# A minibinder on the helical face of MOB kinase activator 3A

A tryptophan, flanked by acidic and aliphatic side chains, stood out in the site on MOB kinase activator 3A, the target of this 72-residue minibinder. Every structure and binding change described here came from computational prediction, with nothing measured at the bench.

Target sequence: MSHALKQVFNKDKTFRPKRKFEPGTQRFELHKKAQASLNAGLDLKVAVQLPPGEEQNDWVAVHVVDFFNRINLIYGTISDYCTEQSCPVMSGGPRYEYRWQDEHKYRKPTALSAPQYMNLLMDWIEVQINNEDIFPTNVGTPFPRNFLPVVKKILSRLFRVFVHVYIHHFDRITQMGSEAHVNTCYKHFYYFVKEFNLIDTKELEPLKEMTAQMCH

Starting binder: MIKRILAILERVEKKLKEELQKAKDEGESEKVIEKYKQQIEFNNALMLLPLSDEVSDEELEEAKEIIEKIFE

The two are predicted to dock like this:
Amino acid sequence: MSHALKQVFNKDKTFRPKRKFEPGTQRFELHKKAQASLNAGLDLKVAVQLPPGEEQNDWVAVHVVDFFNRINLIYGTISDYCTEQSCPVMSGGPRYEYRWQDEHKYRKPTALSAPQYMNLLMDWIEVQINNEDIFPTNVGTPFPRNFLPVVKKILSRLFRVFVHVYIHHFDRITQMGSEAHVNTCYKHFYYFVKEFNLIDTKELEPLKEMTAQMCH
Amino acid sequence: MIKRILAILERVEKKLKEELQKAKDEGESEKVIEKYKQQIEFNNALMLLPLSDEVSDEELEEAKEIIEKIFE
Repeated sequence: MSHALKQVFNKDKTFRPKRKFEPGTQRFELHKKAQASLNAGLDLKVAVQLPPGEEQNDWVAVHVVDFFNRINLIYGTISDYCTEQSCPVMSGGPRYEYRWQDEHKYRKPTALSAPQYMNLLMDWIEVQINNEDIFPTNVGTPFPRNFLPVVKKILSRLFRVFVHVYIHHFDRITQMGSEAHVNTCYKHFYYFVKEFNLIDTKELEPLKEMTAQMCH
Repeated sequence: MIKRILAILERVEKKLKEELQKAKDEGESEKVIEKYKQQIEFNNALMLLPLSDEVSDEELEEAKEIIEKIFE
């Protein structure tokens, strides 16, 4: 596989994706085509199903990396508006506060600002995906026994990004004309995690009403 | 990890196209045929997203064969 995609995952931790999709470039046309394909009446419930003859962990790994990239880009589009001042505590509205915990500086659950939380979260996910003991890169190498537990933690934490963006920053998403793209990504994420039972139903509560309207 | 992902997606695309053709040859329902078509379209979108958002223009040219295969 090409060196190009490898270099993408070695990028700096910043949430500022390169946004120079100028009309007439190949990159602009590919972005348009990918977005159009995802928005064009796909039955996402069918699309997320395990393909014939494929191993579940392979299919799950494909989607985890895809969602990490897409959710990182979505947050990046509004990260200028998610500041220590506007979002001093990582939250999903007044009812949900998300605390960070890791094996290093934050061994106890710690309330952080949304931008701090997002930086730690995206760095932590990148470390997991680049760890060949969890995500083996050789085709045919089996995934470890702790693969699905790690995946579930990644997806639960990525869901919190959707919660924060929808509740605190969706006005900006709408102003940018990006709401259809964000909604398609969330629908895809939701159907995927439901198909493989990867997030406890109670963790999905913060967006339950929106999900019911969007996903029927 | 990207090498493994693209290898998986290429394998899935090949298998889905084979299953679609087999379903057409065997006279399967339009519902079954549409299911395979949806899965192929979805798989193509998964292959295109990292190529569109994350690579240099030179690297994108190196992926030209994958791109052309998707749009055959």

The binder's first helix lay along target Asp58 and Val62, its second crossed target Val46, Leu38 and Ala34, and its third reached target Arg27 and Leu30. Each variant carried one swap and was compared with the reference, meaning the best design up to that point.

## Helices 1 and 2 and the loop into helix 3

Leu46Ile, compared with the starting design, was predicted to enhance affinity for the target. Both side chains rested against target Asp66 from helix 2, but the binder's pose shifted. Binder Ala45 gained contact and a backbone hydrogen bond with target Ser37, while binder Glu41 lost its hydrogen bond to that serine and binder Gln38 left target Leu42. Isoleucine branches closer to the backbone and may have seated the helix differently. This variant became the reference.

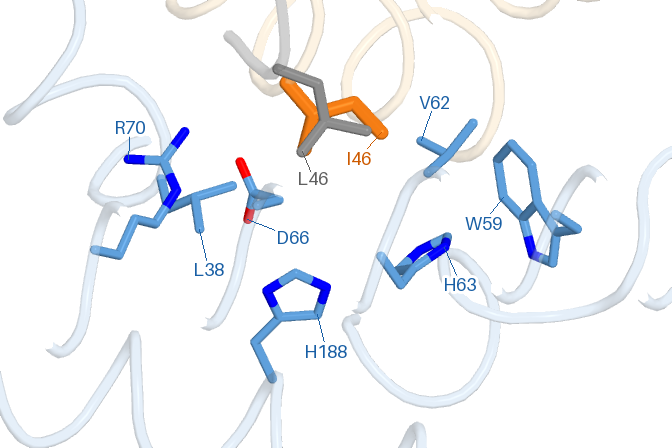
Leu46Ile is shown with the old side chain in gray, the new one in orange, and target residues including Trp59, His63 and Asp66 in blue. Here and below, any dashes link polar atoms that lie close in one sampled model; the discussion ignores those that don't recur across predictions.

Per the model, binding moved downward after Ile8His in helix 1. Isoleucine had lain against target Asp58 and Val62, whereas histidine met target Glu54, Asp58 and Trp59. Among other changes, binder Arg11 lost its salt bridge to target Asp58. A polar ring was probably a poor replacement for the aliphatic contact with the valine.

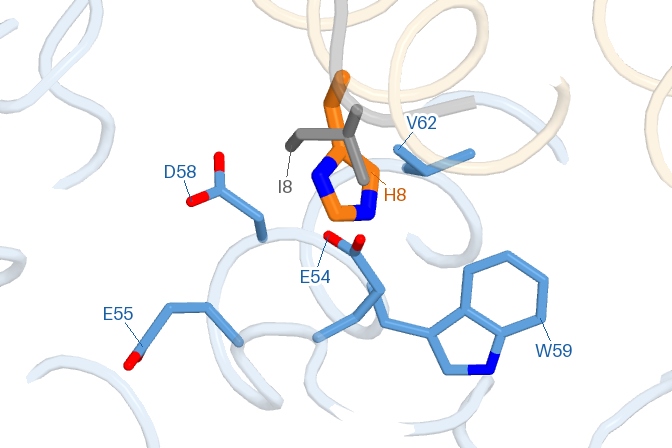
Ile8His is shown with target Glu54, Asp58, Trp59 and Val62.

With Pro50Asn in helix 2, modelled binding appeared enhanced. Proline had touched target Phe15, while asparagine found no lasting partner. Binder Gln38, Glu41 and Ala45 gained contacts with target Leu42, Ser37 and Ala34 respectively, and the alanine gave up its links to the serine. Proline cannot donate a helical backbone hydrogen bond, so removing it may have let the helix settle better. The swap was carried forward alongside Leu46Ile in the new reference.

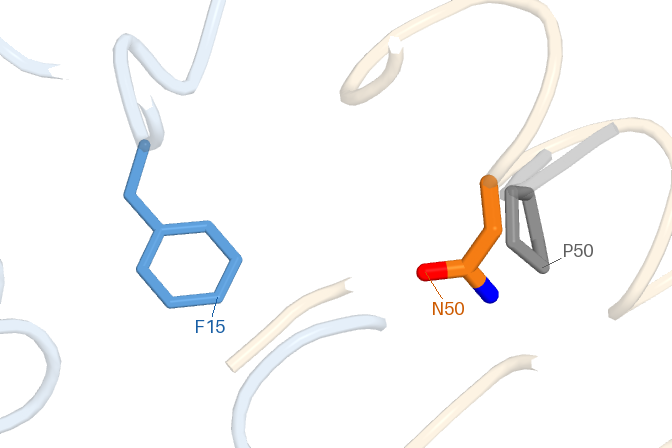
Pro50Asn is shown with target Phe15.

Introducing Ser56Asp into the loop before helix 3 lowered predicted affinity. Old and new residues both only grazed target Arg27. Farther away, binder Gln39 lost target Val46, and binder Leu6 and Glu10 picked up contacts near the target's amino terminus. The added charge found no salt bridge, but the local contacts did not explain the decline.

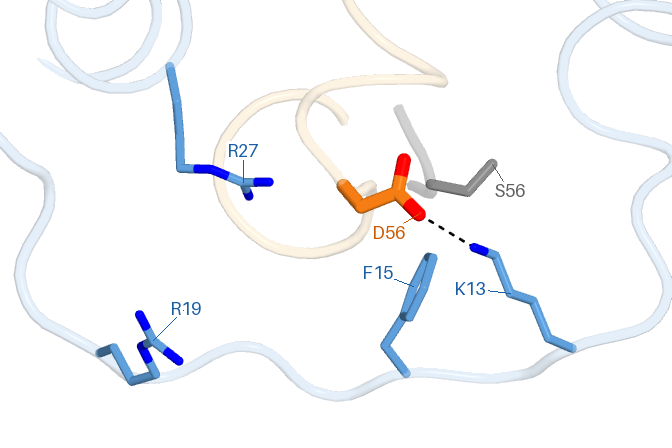
Ser56Asp is shown with target Lys13, Phe15, Arg19 and Arg27.

## Around target Val46, Pro51 and Val62

Ile5Val made the binder engage the target no differently in the prediction. The shorter helix 1 side chain still reached target Val62 and Val65, and binder Met1, Leu9 and Leu16 added contacts. Valine apparently covered this hydrophobic patch well enough. Like other swaps that brought no gain, it was not kept.

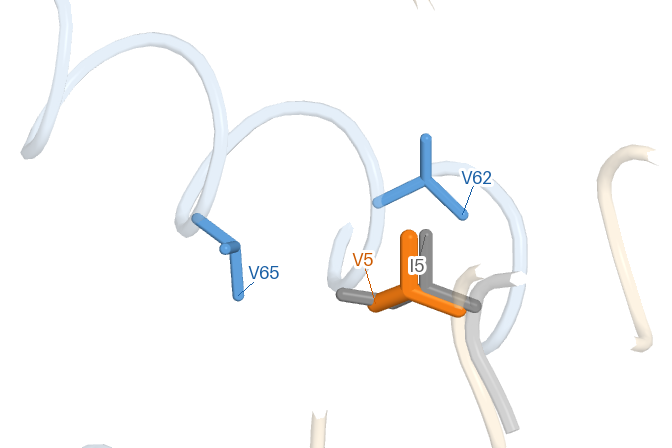
Ile5Val is shown with target Val62 and Val65.

The computed verdict on Val12Ser, also in helix 1, was essentially unchanged binding. Valine had touched target Pro51 and Glu54, and serine retained only the proline. Binder Lys35 gained a hydrogen bond to target Gln49 and binder Leu16 reached target Pro52, while binder Gln39 left target Val46. Either the valine's hydrophobic surface contributed little or these adjustments made up for it.

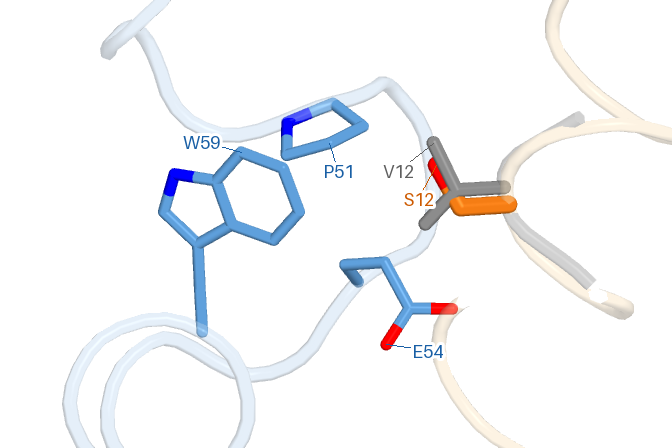
Val12Ser is shown with target Pro51, Glu54 and Trp59.

Lys35Trp, set against the reference, was predicted to reduce affinity. This helix 2 position stayed in contact with target Val46, and the indole found no additional partner. Binder Lys15 and Gln39 lost target Pro52 and Val46 respectively, although binder Asp53 gained target Asn69. The rigid ring may have disturbed an edge that flexible lysine fitted easily.

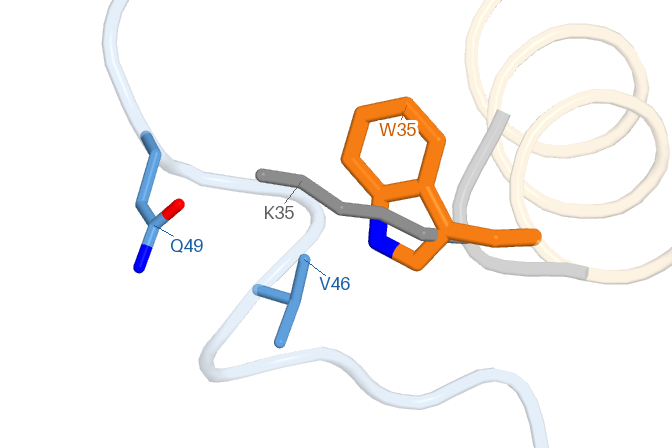
Lys35Trp is shown with target Val46 and Gln49.

After Val12Leu, modelled binding moved sharply downward. Leucine kept the valine's contacts with target Pro51 and Glu54 and extended to target Trp59. However, binder Lys15 came off target Pro52, and binder Phe42 came off target Leu44. Since serine had been tolerated here, limited room seemed the likeliest cause, with the longer side chain nudging other parts of the interface out of place.

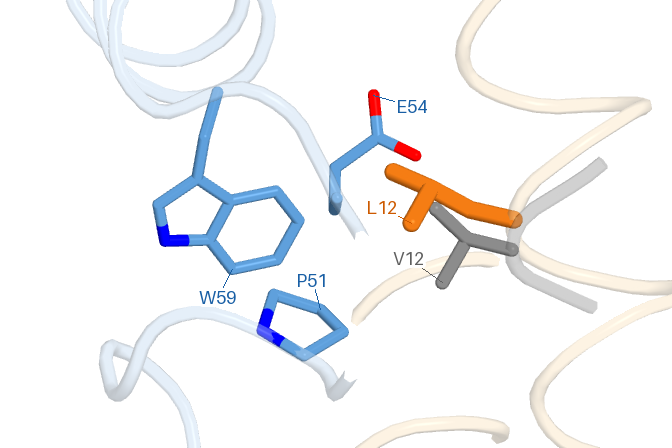
Val12Leu is shown with target Pro51, Glu54 and Trp59.

In the presence of Ile8Val, predicted binding appeared unaffected. Valine held on to target Asp58 and Val62 and also touched target Glu54. The salt bridge from binder Arg11 to target Asp58 disappeared, as it had with histidine, so that loss alone was unlikely to explain the histidine result. Keeping an aliphatic group against target Val62 looked more relevant.

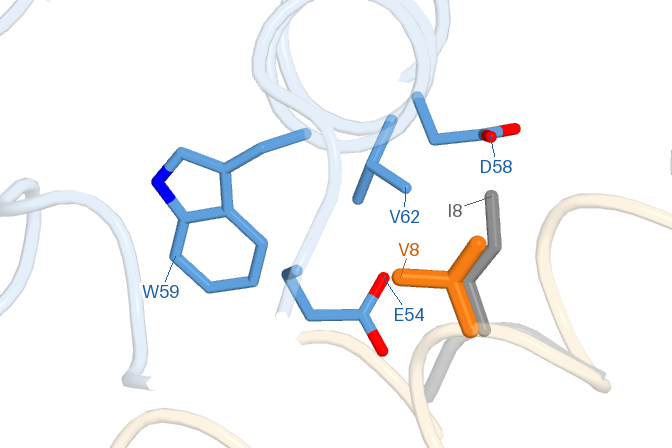
Ile8Val is shown with target Glu54, Asp58, Trp59 and Val62.

Introducing Leu9Phe into helix 1 greatly lowered computed affinity. Leucine had only brushed target Trp59 and Val62, whereas phenylalanine settled against the valine. Binder Ile46 gained contacts with target Leu38 and Asp66, and binder Ile70 with target Lys33. These gains did not account for the drop, though the ring may have been too bulky to sit comfortably between the helices.

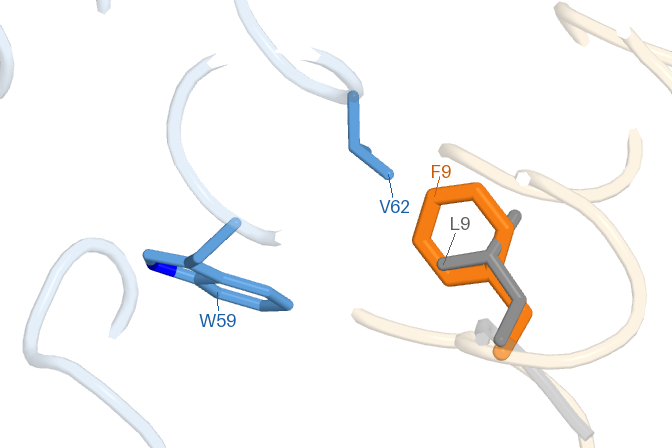
Leu9Phe is shown with target Trp59 and Val62.

## Helix 3 beside target Leu30

Ile67Val left the binder's predicted hold on the target about the same. Both residues leaned on target Leu30, and no contacts changed elsewhere. As at binder position 5, the extra carbon of isoleucine seemed dispensable while a branched hydrophobic side chain remained.

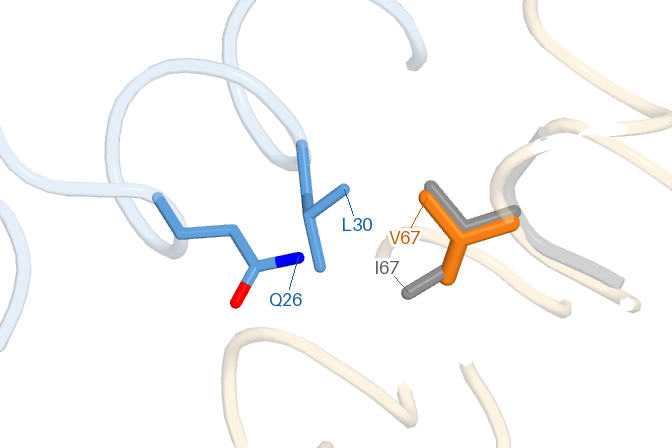
Ile67Val is shown with target Gln26 and Leu30.

## The start of helix 1 and the facing target loop

The model's verdict on Arg4Ala was greatly reduced binding. Arginine had formed a salt bridge with target Asp58 and hydrogen bonds to the backbone of target Pro136, Asn138 and Thr141, while lying against target Thr137, Val139 and Phe143. Alanine kept only the contact with target Thr137, and additions elsewhere did not compensate. The loss suggested that the charged guanidinium group anchored the binder to both a helix and a loop of the target.

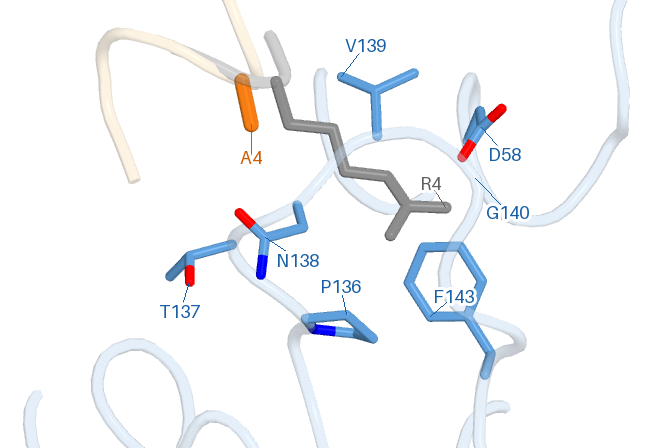
Arg4Ala is shown with target Asp58 and loop residues including Pro136, Thr137 and Asn138.

Arg4His, compared with the reference, was predicted to reduce affinity severely. Histidine made hydrogen bonds to target Asp58 and the backbone of target Pro136, and touched target Thr137, Asn138 and Val139. The salt bridge and the other backbone bonds were gone. Shorter and mostly neutral, histidine apparently could not stand in for arginine despite its polar contacts.

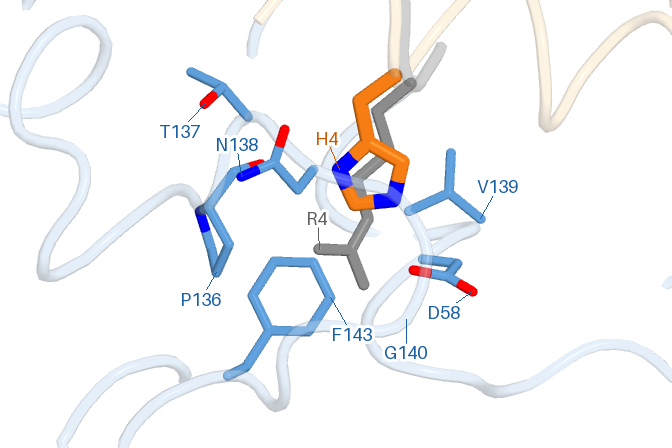
Arg4His is shown with target Asp58, Pro136, Thr137, Asn138 and Val139.

Per the model, binding after Arg4Leu moved downward. Leucine lay against target Thr137 and Val139 but made none of arginine's polar bonds. The decline was smaller than with alanine or histidine, perhaps because leucine offered the loop more nonpolar surface. New contacts from binder Met1 and Leu16 to target Val65 and Pro52 may also have cushioned it. Arginine stayed in the reference.

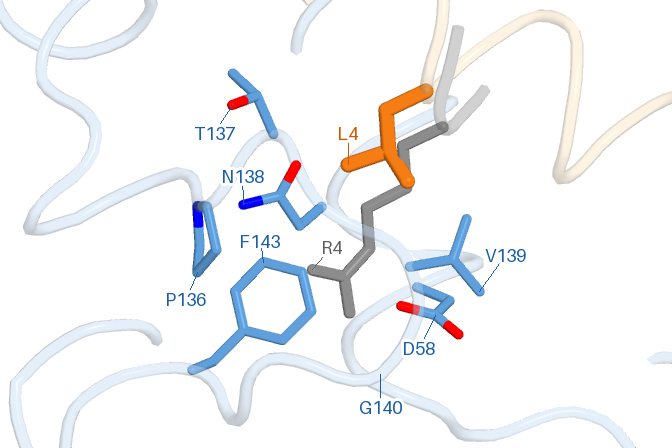
Arg4Leu is shown with target Asp58, Thr137, Val139 and Phe143.

## The patches at target Leu38 and Glu54

With Ala45Lys in helix 2, computed binding appeared greatly diminished. Alanine had nestled against target Ala34 and Leu38. Lysine kept the leucine but traded the alanine for target Ser37, to which it formed a hydrogen bond. Binder Glu41 lost target Ser37 and Leu42, and binder Gln38 lost its bond to the backbone of target Asp43. The long, charged chain probably displaced its neighbours where the helices approached closely.

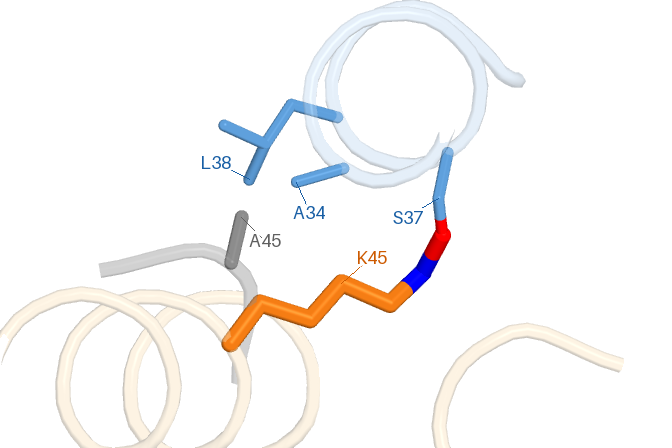
Ala45Lys is shown with target Ala34, Ser37 and Leu38.

Introducing Lys15Glu into helix 1 kept predicted affinity about level. Lysine's contact with target Pro52 disappeared, and the glutamate sat near the like charge of target Glu54. Any repulsion had little apparent cost, possibly because water screened the charges at this edge of the interface.

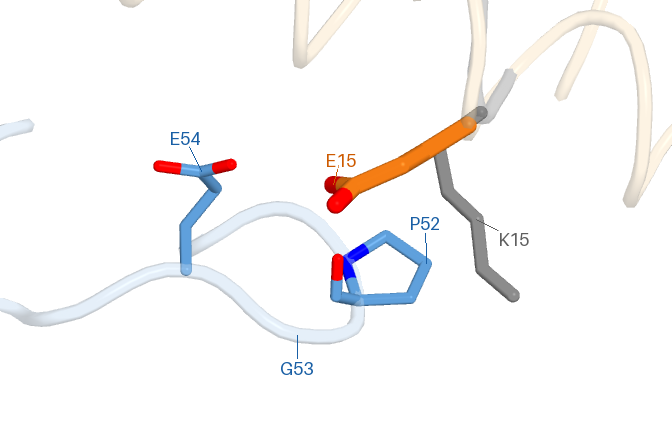
Lys15Glu is shown with target Pro52, Gly53 and Glu54.

Ile8Leu made no appreciable difference to modelled binding. Leucine retained target Asp58 and Val62 and added target Trp59. Binder Arg11 again lost its salt bridge to target Asp58, and binder Lys15 left target Pro52. Together with the valine and histidine variants, this suggested that aliphatic character mattered more here than exact shape.

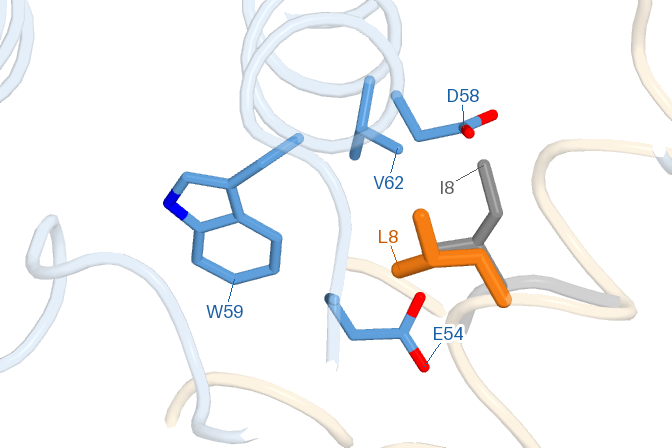
Ile8Leu is shown with target Glu54, Asp58, Trp59 and Val62.

The computed verdict on Ala45Tyr was reduced binding. Tyrosine preserved alanine's contacts with target Ala34 and Leu38, but binder Glu41, Phe42 and Leu48 lost target Leu42, Leu44 and Lys33 respectively. New contacts, including a salt bridge from binder Glu10 to target Lys6, did not make up the difference. Bulk again seemed to unsettle helix 2, although the uncharged ring cost less than lysine had.

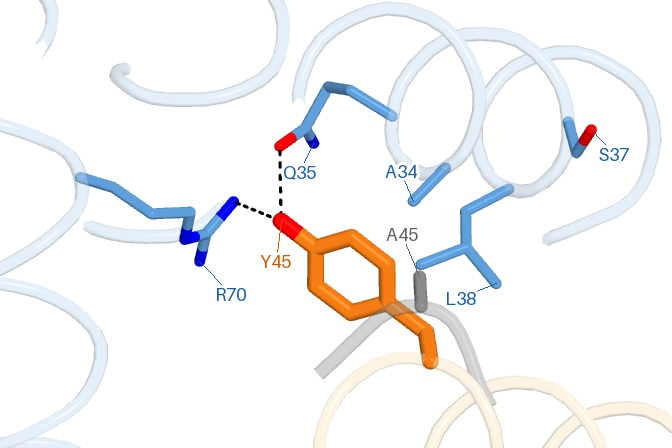
Ala45Tyr is shown with target Ala34, Gln35, Ser37, Leu38 and Arg70.

## The whole interface

The best design carried Leu46Ile and Pro50Asn. It was predicted to bind far better than the starting binder, and its interface was modelled with confidence.

Final binder: MIKRILAILERVEKKLKEELQKAKDEGESEKVIEKYKQQIEFNNAIMLLNLSDEVSDEELEEAKEIIEKIFE

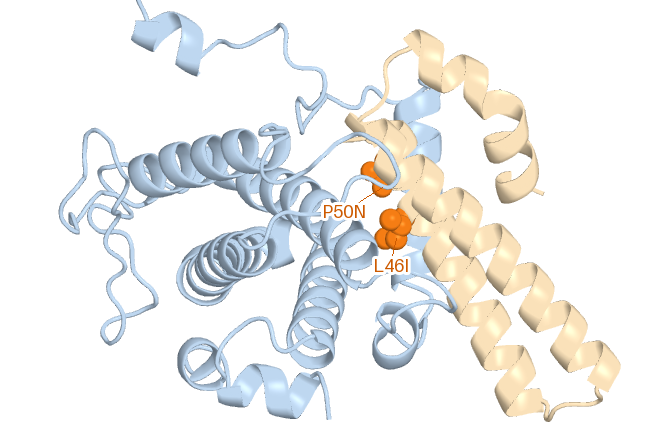
The final complex is shown with the target in pale blue, the binder in pale orange, and the side chains introduced by Leu46Ile and Pro50Asn as orange spheres.

The predictions favored arginine at binder position 4, where it could pair with target Asp58 and bond to the neighbouring loop backbone. They also favored aliphatic side chains at binder positions 5 and 8 against target Val62, and accepted isoleucine or valine at 67 against target Leu30. In helix 2, they preferred isoleucine to leucine at 46 and asparagine to proline at 50, probably for how the helix was seated. Binder Phe42, set among target Leu38, Trp59, His63 and other residues, and binder Asp57, paired with target Arg27, also featured in the modelled interface, but neither was varied.

Small residues were favored at binder positions 12 and 45. The changes to avoid, by these predictions, were replacing binder Arg4, enlarging either small position, or placing aromatic rings at binder positions 9 or 35, histidine at 8 or aspartate at 56. Added contacts often came without any predicted gain, and the model generally favored side chains that fitted the available room.